Client: The target is a DUF306 domain-containing protein, with this sequence: MKLSSKKLLAALSLPMLMTACASNGDDVKEITAADLQHHNWSLISVDGKAVTAEEGQALPNLEVGEKMTANGNAGCNNFFGQAELKNNQFRIEKMALTMKMCMGESMDVEQAFSQTLSDWSDMTLTKDGLVLKNDAHTLTFKLSDWK

The starting minibinder is: GKSLKEQIIDLIEEFKEDYANGISEDEARDIFIEKLKELLKKYTLQELIDSYNNDMLDLQDYILDNADEIPNPSKLFIKLKGARIKRIKELANQ

Consultant: The structures are computed, and every statement about binding is a prediction from the modeled interface, not a measurement.

Client: What does Q60G do to the binder?

Consultant: Predicted affinity falls sharply. Gln60, on the binder's third helix, lies against the target's Ala96 and Met99 and hydrogen-bonds to the backbone of Leu97. With glycine there, the model cannot place the binder reliably. Losing the side chain probably removes an anchor, and glycine may also loosen the helix.

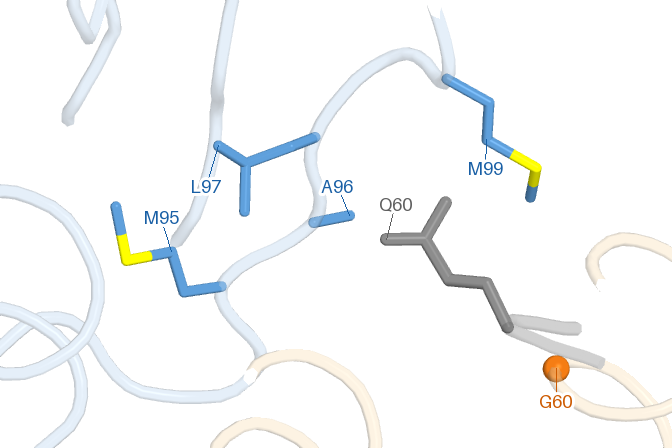
Q60G near the target's Ala96, Leu97 and Met99, with the old side chain gray, the new one orange and target residues blue. Only one of the repeated predictions is pictured each time, with dashes for its possible hydrogen bonds; a bond that most other predictions lack is treated as absent in the text.

Client: And L57F, on the same helix?

Consultant: Computed binding is essentially unchanged. Phenylalanine rests on the target's Met99 just as leucine does, so the ring seems to be accommodated without adding much. The starting design remains the running best.

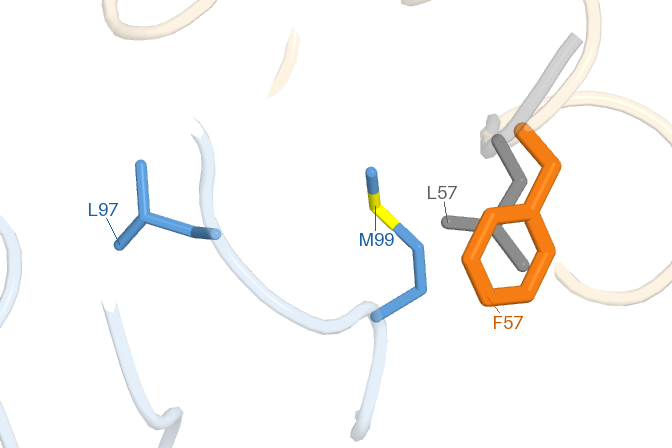
L57F beside the target's Leu97 and Met99.

Client: What about K75L, on the fourth helix?

Consultant: That is a predicted gain, and it becomes the running best. Lys75 forms a salt bridge with the target's Asp119, whereas leucine settles against the target's Gln115. An exposed ion pair competes with water, so covering the hydrocarbon part of Gln115 may be worth more. Nearby, the binder's Ser74 gives up its hydrogen bond to the target's Lys94 backbone.

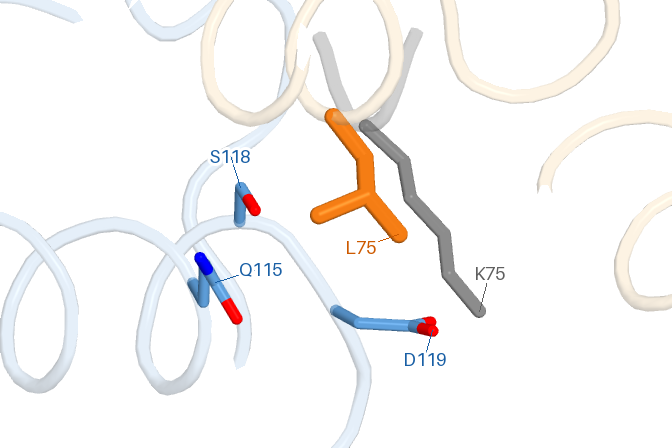
K75L with the target's Gln115, Ser118 and Asp119.

Client: Keeping Leu75, how do Q60F and I85P fare together?

Consultant: The mutant underperforms badly in silico, with no dependable bound structure. In the running best, Gln60 touches the target's Met99, and Ile85 sits on its Met101 and Met107. Proline could disrupt the fourth helix, and a rigid ring may not fit at position 60. Either could be responsible, and neither is kept.

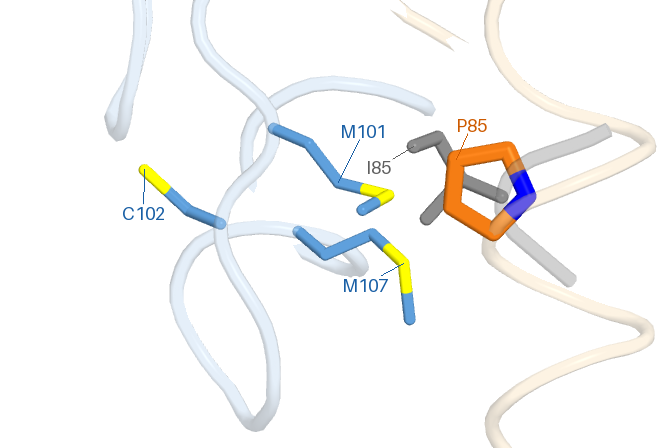
I85P near the target's Met101, Cys102 and Met107.

Client: Suppose Q60Y is paired with I78T?

Consultant: Again there is a large predicted loss and no trustworthy placement, so both are dropped. The binder's Ile78 normally nestles against the target's Leu97, Ser114 and Gln115, and threonine offers less nonpolar surface. Tyrosine may also crowd the target's Met99, which Gln60 touches. The effects cannot be separated.

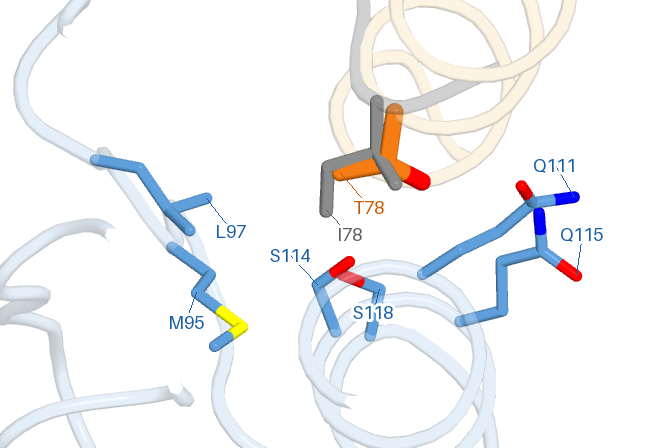
I78T among the target's Leu97, Gln111, Ser114 and Gln115.

Client: How does L57Q compare with the running best?

Consultant: It comes out ahead in the prediction and is carried forward. Glutamine only grazes the target's Met99, where leucine made firm contact, while the binder's Ile78 gains a backbone hydrogen bond to the target's Gln111. Position 57 apparently need not be hydrophobic. A small shift in the binder's seating might help, but the local contacts do not explain the gain.

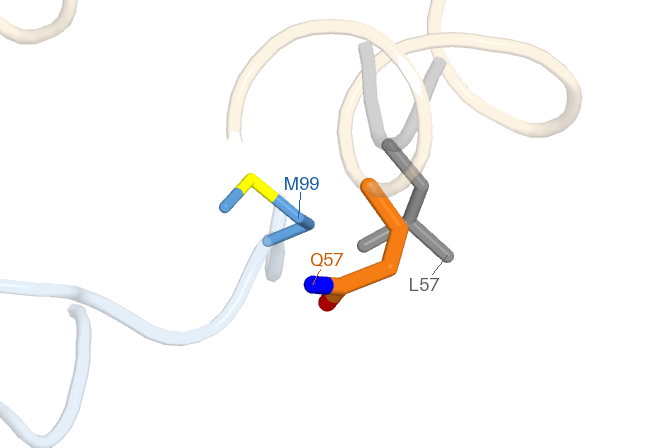
L57Q next to the target's Met99.

Client: What happens with Y52F?

Consultant: Computed binding goes down, so tyrosine stays. In the running best, Tyr52 on the third helix lays its ring on the target's Met101 and hydrogen-bonds to the backbone of Met99. Phenylalanine keeps the ring contact but lacks the hydroxyl, which suggests that the hydrogen bond helps hold this target loop.

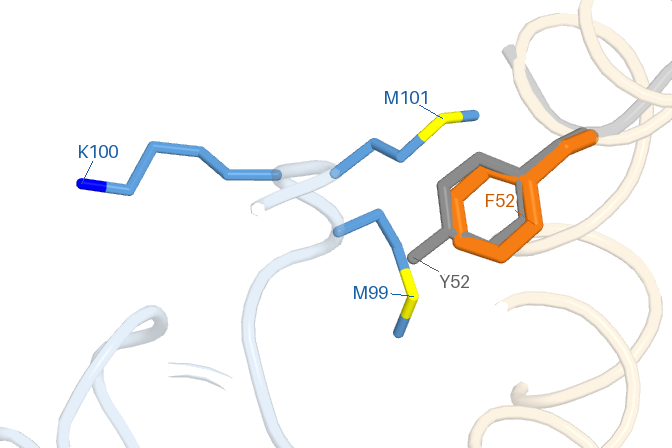
Y52F with the target's Met99, Lys100 and Met101.

Client: And K81Q, on the fourth helix?

Consultant: The prediction is about level, and the change is not adopted. Lys81 pairs with the target's Glu110, hydrogen-bonds to the Thr98 backbone and leans on Met99. Glutamine gives these up and touches the target's Met107 instead. Either that compensates, or the lysine contributes less than its contacts suggest.

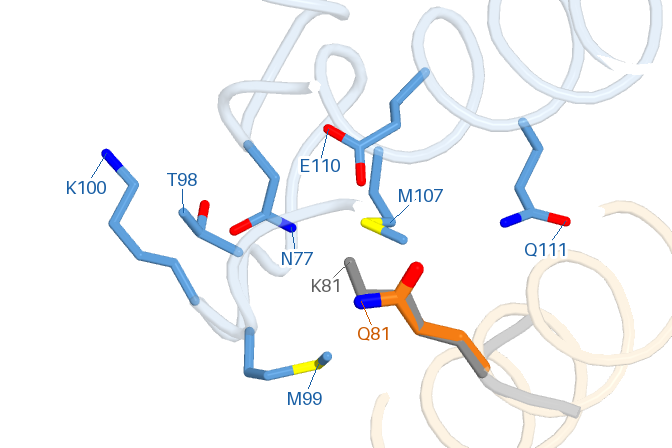
K81Q amid the target's Thr98, Met99, Met107 and Glu110.

Client: What do I85M and K89Q do together?

Consultant: Predicted affinity rises, making this mutant the running best. Met85 keeps the isoleucine's contacts with the target's Met101 and Met107, and its flexible chain may fit between them more comfortably. Gln89 stays on the target's Met103 but trades the lysine's salt bridge with Asp108 for a hydrogen bond to the Gly104 backbone. The binder's Ala92 also replaces its Ile88 against Met103. The credit belongs to the pair, since neither change appears alone.

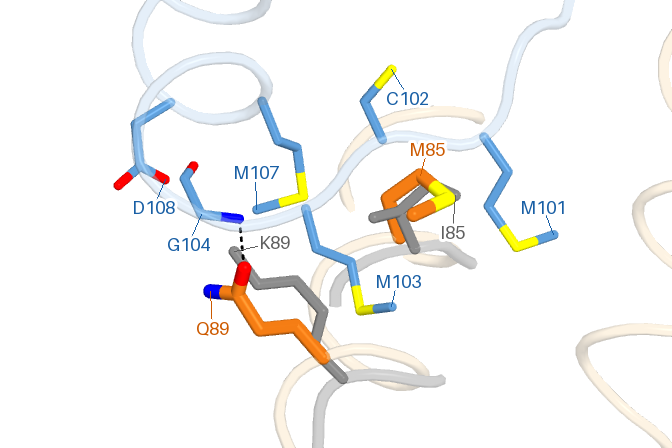
I85M and K89Q with the target's Met101, Met103, Gly104, Met107 and Asp108.

Client: With those in place, what about M56F on the third helix?

Consultant: It underperforms in silico and is set aside. Like Met56, phenylalanine touches the target's Met99, and it also reaches Thr98. However, the binder's Gln60, Phe77 and Lys81 all lose contact with Met99. The stiff ring probably disturbs the pocket these residues form around that methionine.

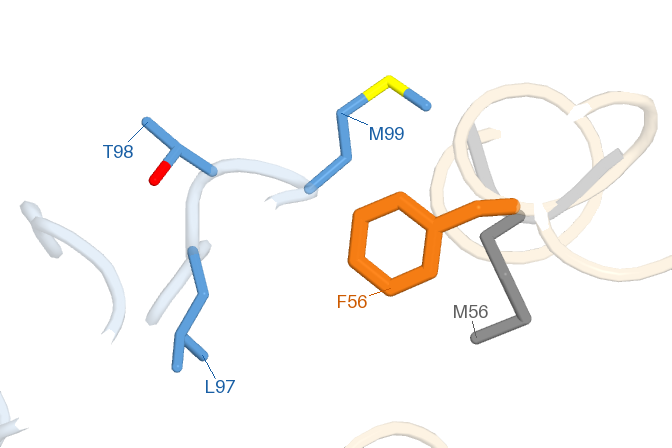
M56F against the target's Leu97, Thr98 and Met99.

Client: Does D26E make a difference?

Consultant: Computed binding hardly moves, so Asp26 stays. This position on the binder's second helix makes no lasting contact with the target as either residue, and the charge is conserved.

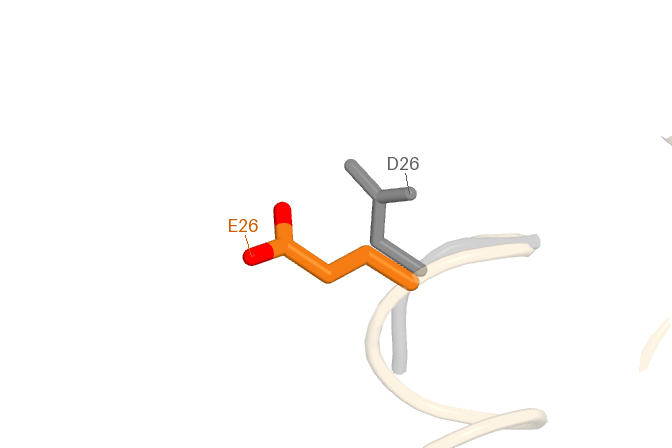
D26E, with no target residue close enough to be drawn.

Client: How about D10E with K42E?

Consultant: The mutant ties with the running best in the prediction and is not kept. These positions, on the binder's first and second helices, stay clear of the target before and after. Even a charge reversal seems to be tolerated there.

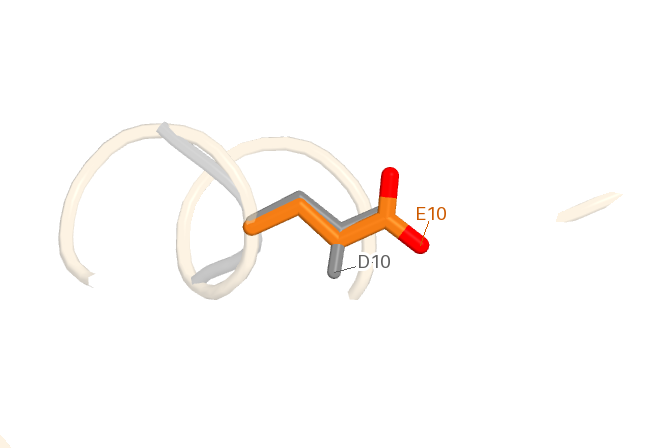
D10E, with no target residue near enough to show.

Client: What comes of K81Y with Q89K?

Consultant: A predicted loss, so neither is retained. Tyr81 hydrogen-bonds to the target's Asn77 and Glu110, but the salt bridge is gone, and both this position and the binder's Gln60 lose touch with the target's Met99. Lys89 merely brushes the target around Met103 and Asp108, without the glutamine's bond to the Gly104 backbone. The new hydrogen bonds apparently do not cover the losses, though either change could be the cause.

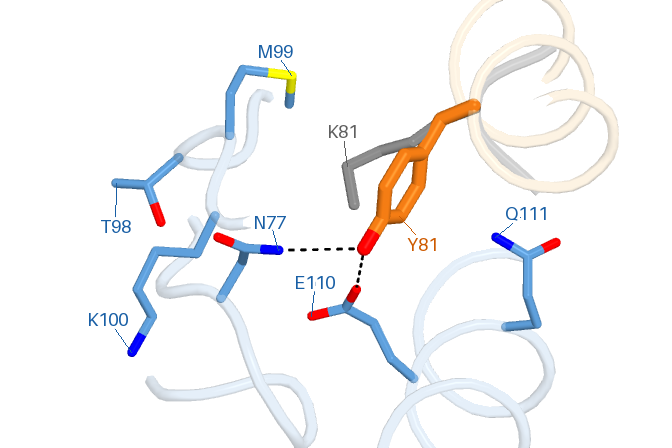
K81Y with the target's Asn77, Met99 and Glu110.

Client: And E17D?

Consultant: Predicted affinity holds steady, and the running best stands. Shortening this acidic side chain on the binder's first helix preserves its charge, and neither version engages the target.

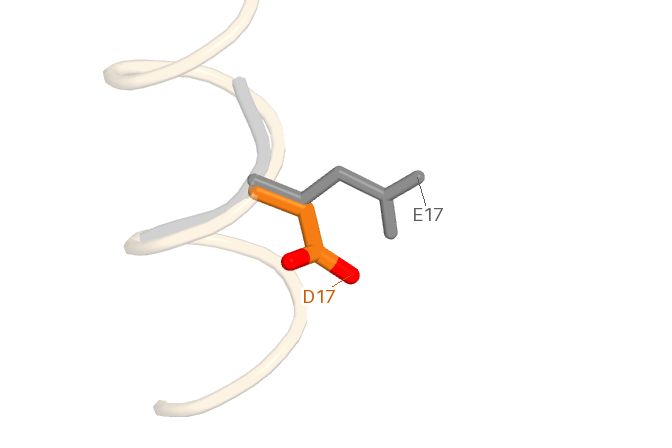
E17D, shown without target residues because none is nearby.

Client: What if I49H is combined with M85A?

Consultant: That mutant comes out behind in the prediction and is discarded. Histidine, on the third helix, still meets the target's Met101 but is more polar than isoleucine. Ala85 keeps contact with the target's Met107 and no longer reaches Met101. Both changes plausibly weaken the nonpolar cover over Met101, in unknown proportions.

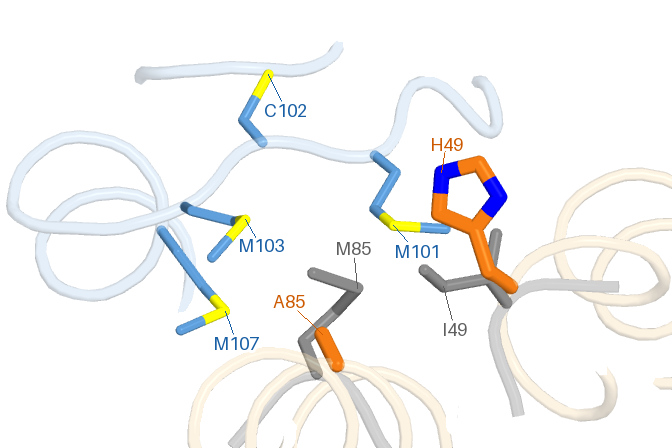
M85A and I49H near the target's Met101, Met103 and Met107.

Client: And I49M with M56F?

Consultant: Computed binding goes down steeply, so both are rejected. Met49 still touches the target's Met101 and Phe56 its Met99, but the binder's Lys81 leaves Met99, and its Gln89 and Ala92 pull away from the target's Met103. The drop exceeds that for M56F alone, suggesting that I49M adds a cost, at least alongside Phe56.

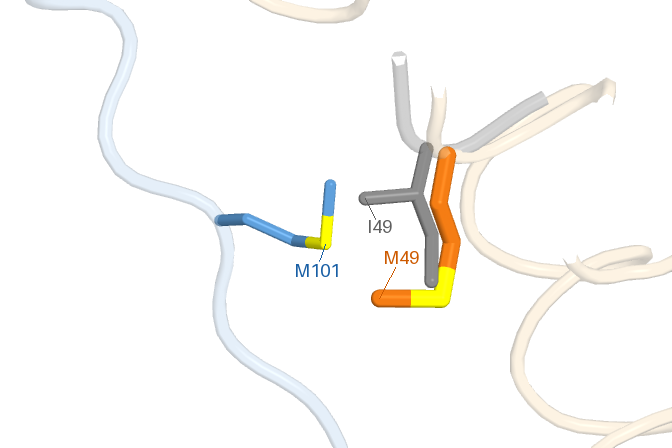
I49M beside the target's Met101.

Client: Which design is best overall?

Consultant: The one carrying K75L, L57Q, I85M and K89Q. It far outperforms the starting design in silico, and its interface is modeled with confidence. Its sequence is: GKSLKEQIIDLIEEFKEDYANGISEDEARDIFIEKLKELLKKYTLQELIDSYNNDMQDLQDYILDNADEIPNPSLLFIKLKGARMKRIQELANQ

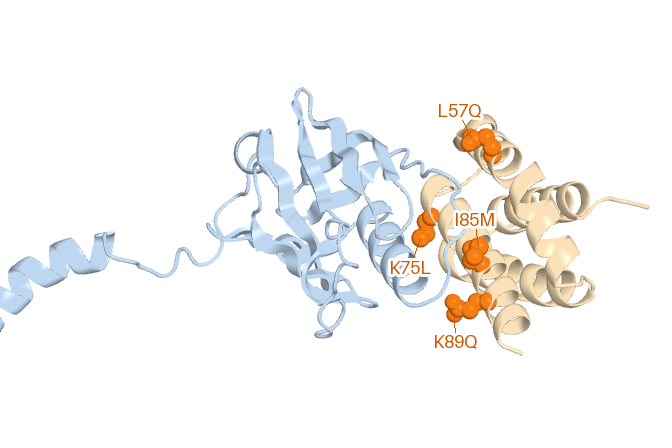
The whole final complex, with the target pale blue, the binder pale orange and side chains that differ from the start as orange spheres.

Client: So what does this target want from a binder?

Consultant: The predictions favor a close fit around its methionine-rich loop, supplied by the binder's third and fourth helices. The target's Met99 is held by the binder's Met56, Gln60, Phe77 and Lys81, its Met101 by Ile49, Tyr52 and Met85, and its Met103 by Gln89 and Ala92. Along the target's helix, Met85 covers Met107, while the nonpolar Leu75 and Ile78 lie against Gln115.

On the binder, the favored choices are a branched aliphatic side chain at 49, a flexible methionine at 56 and tyrosine with its hydroxyl at 52. Glutamine at 60 can reach the target's backbone, as can glutamine at 89, favored in combination with methionine at 85. Glutamine also does better than leucine or phenylalanine at 57. Salt bridges look negotiable: those from 75 and 89 disappear in mutants with predicted gains, and the one from 81 can go with little computed effect.

The predictions argue against glycine at 60, phenylalanine at 56 and removing the hydroxyl at 52. Aromatics at 60, threonine at 78, tyrosine at 81, proline or alanine at 85 and replacements at 49 also warrant caution, although they appear only in paired changes. The surface changes on the first two helices offer no predicted benefit.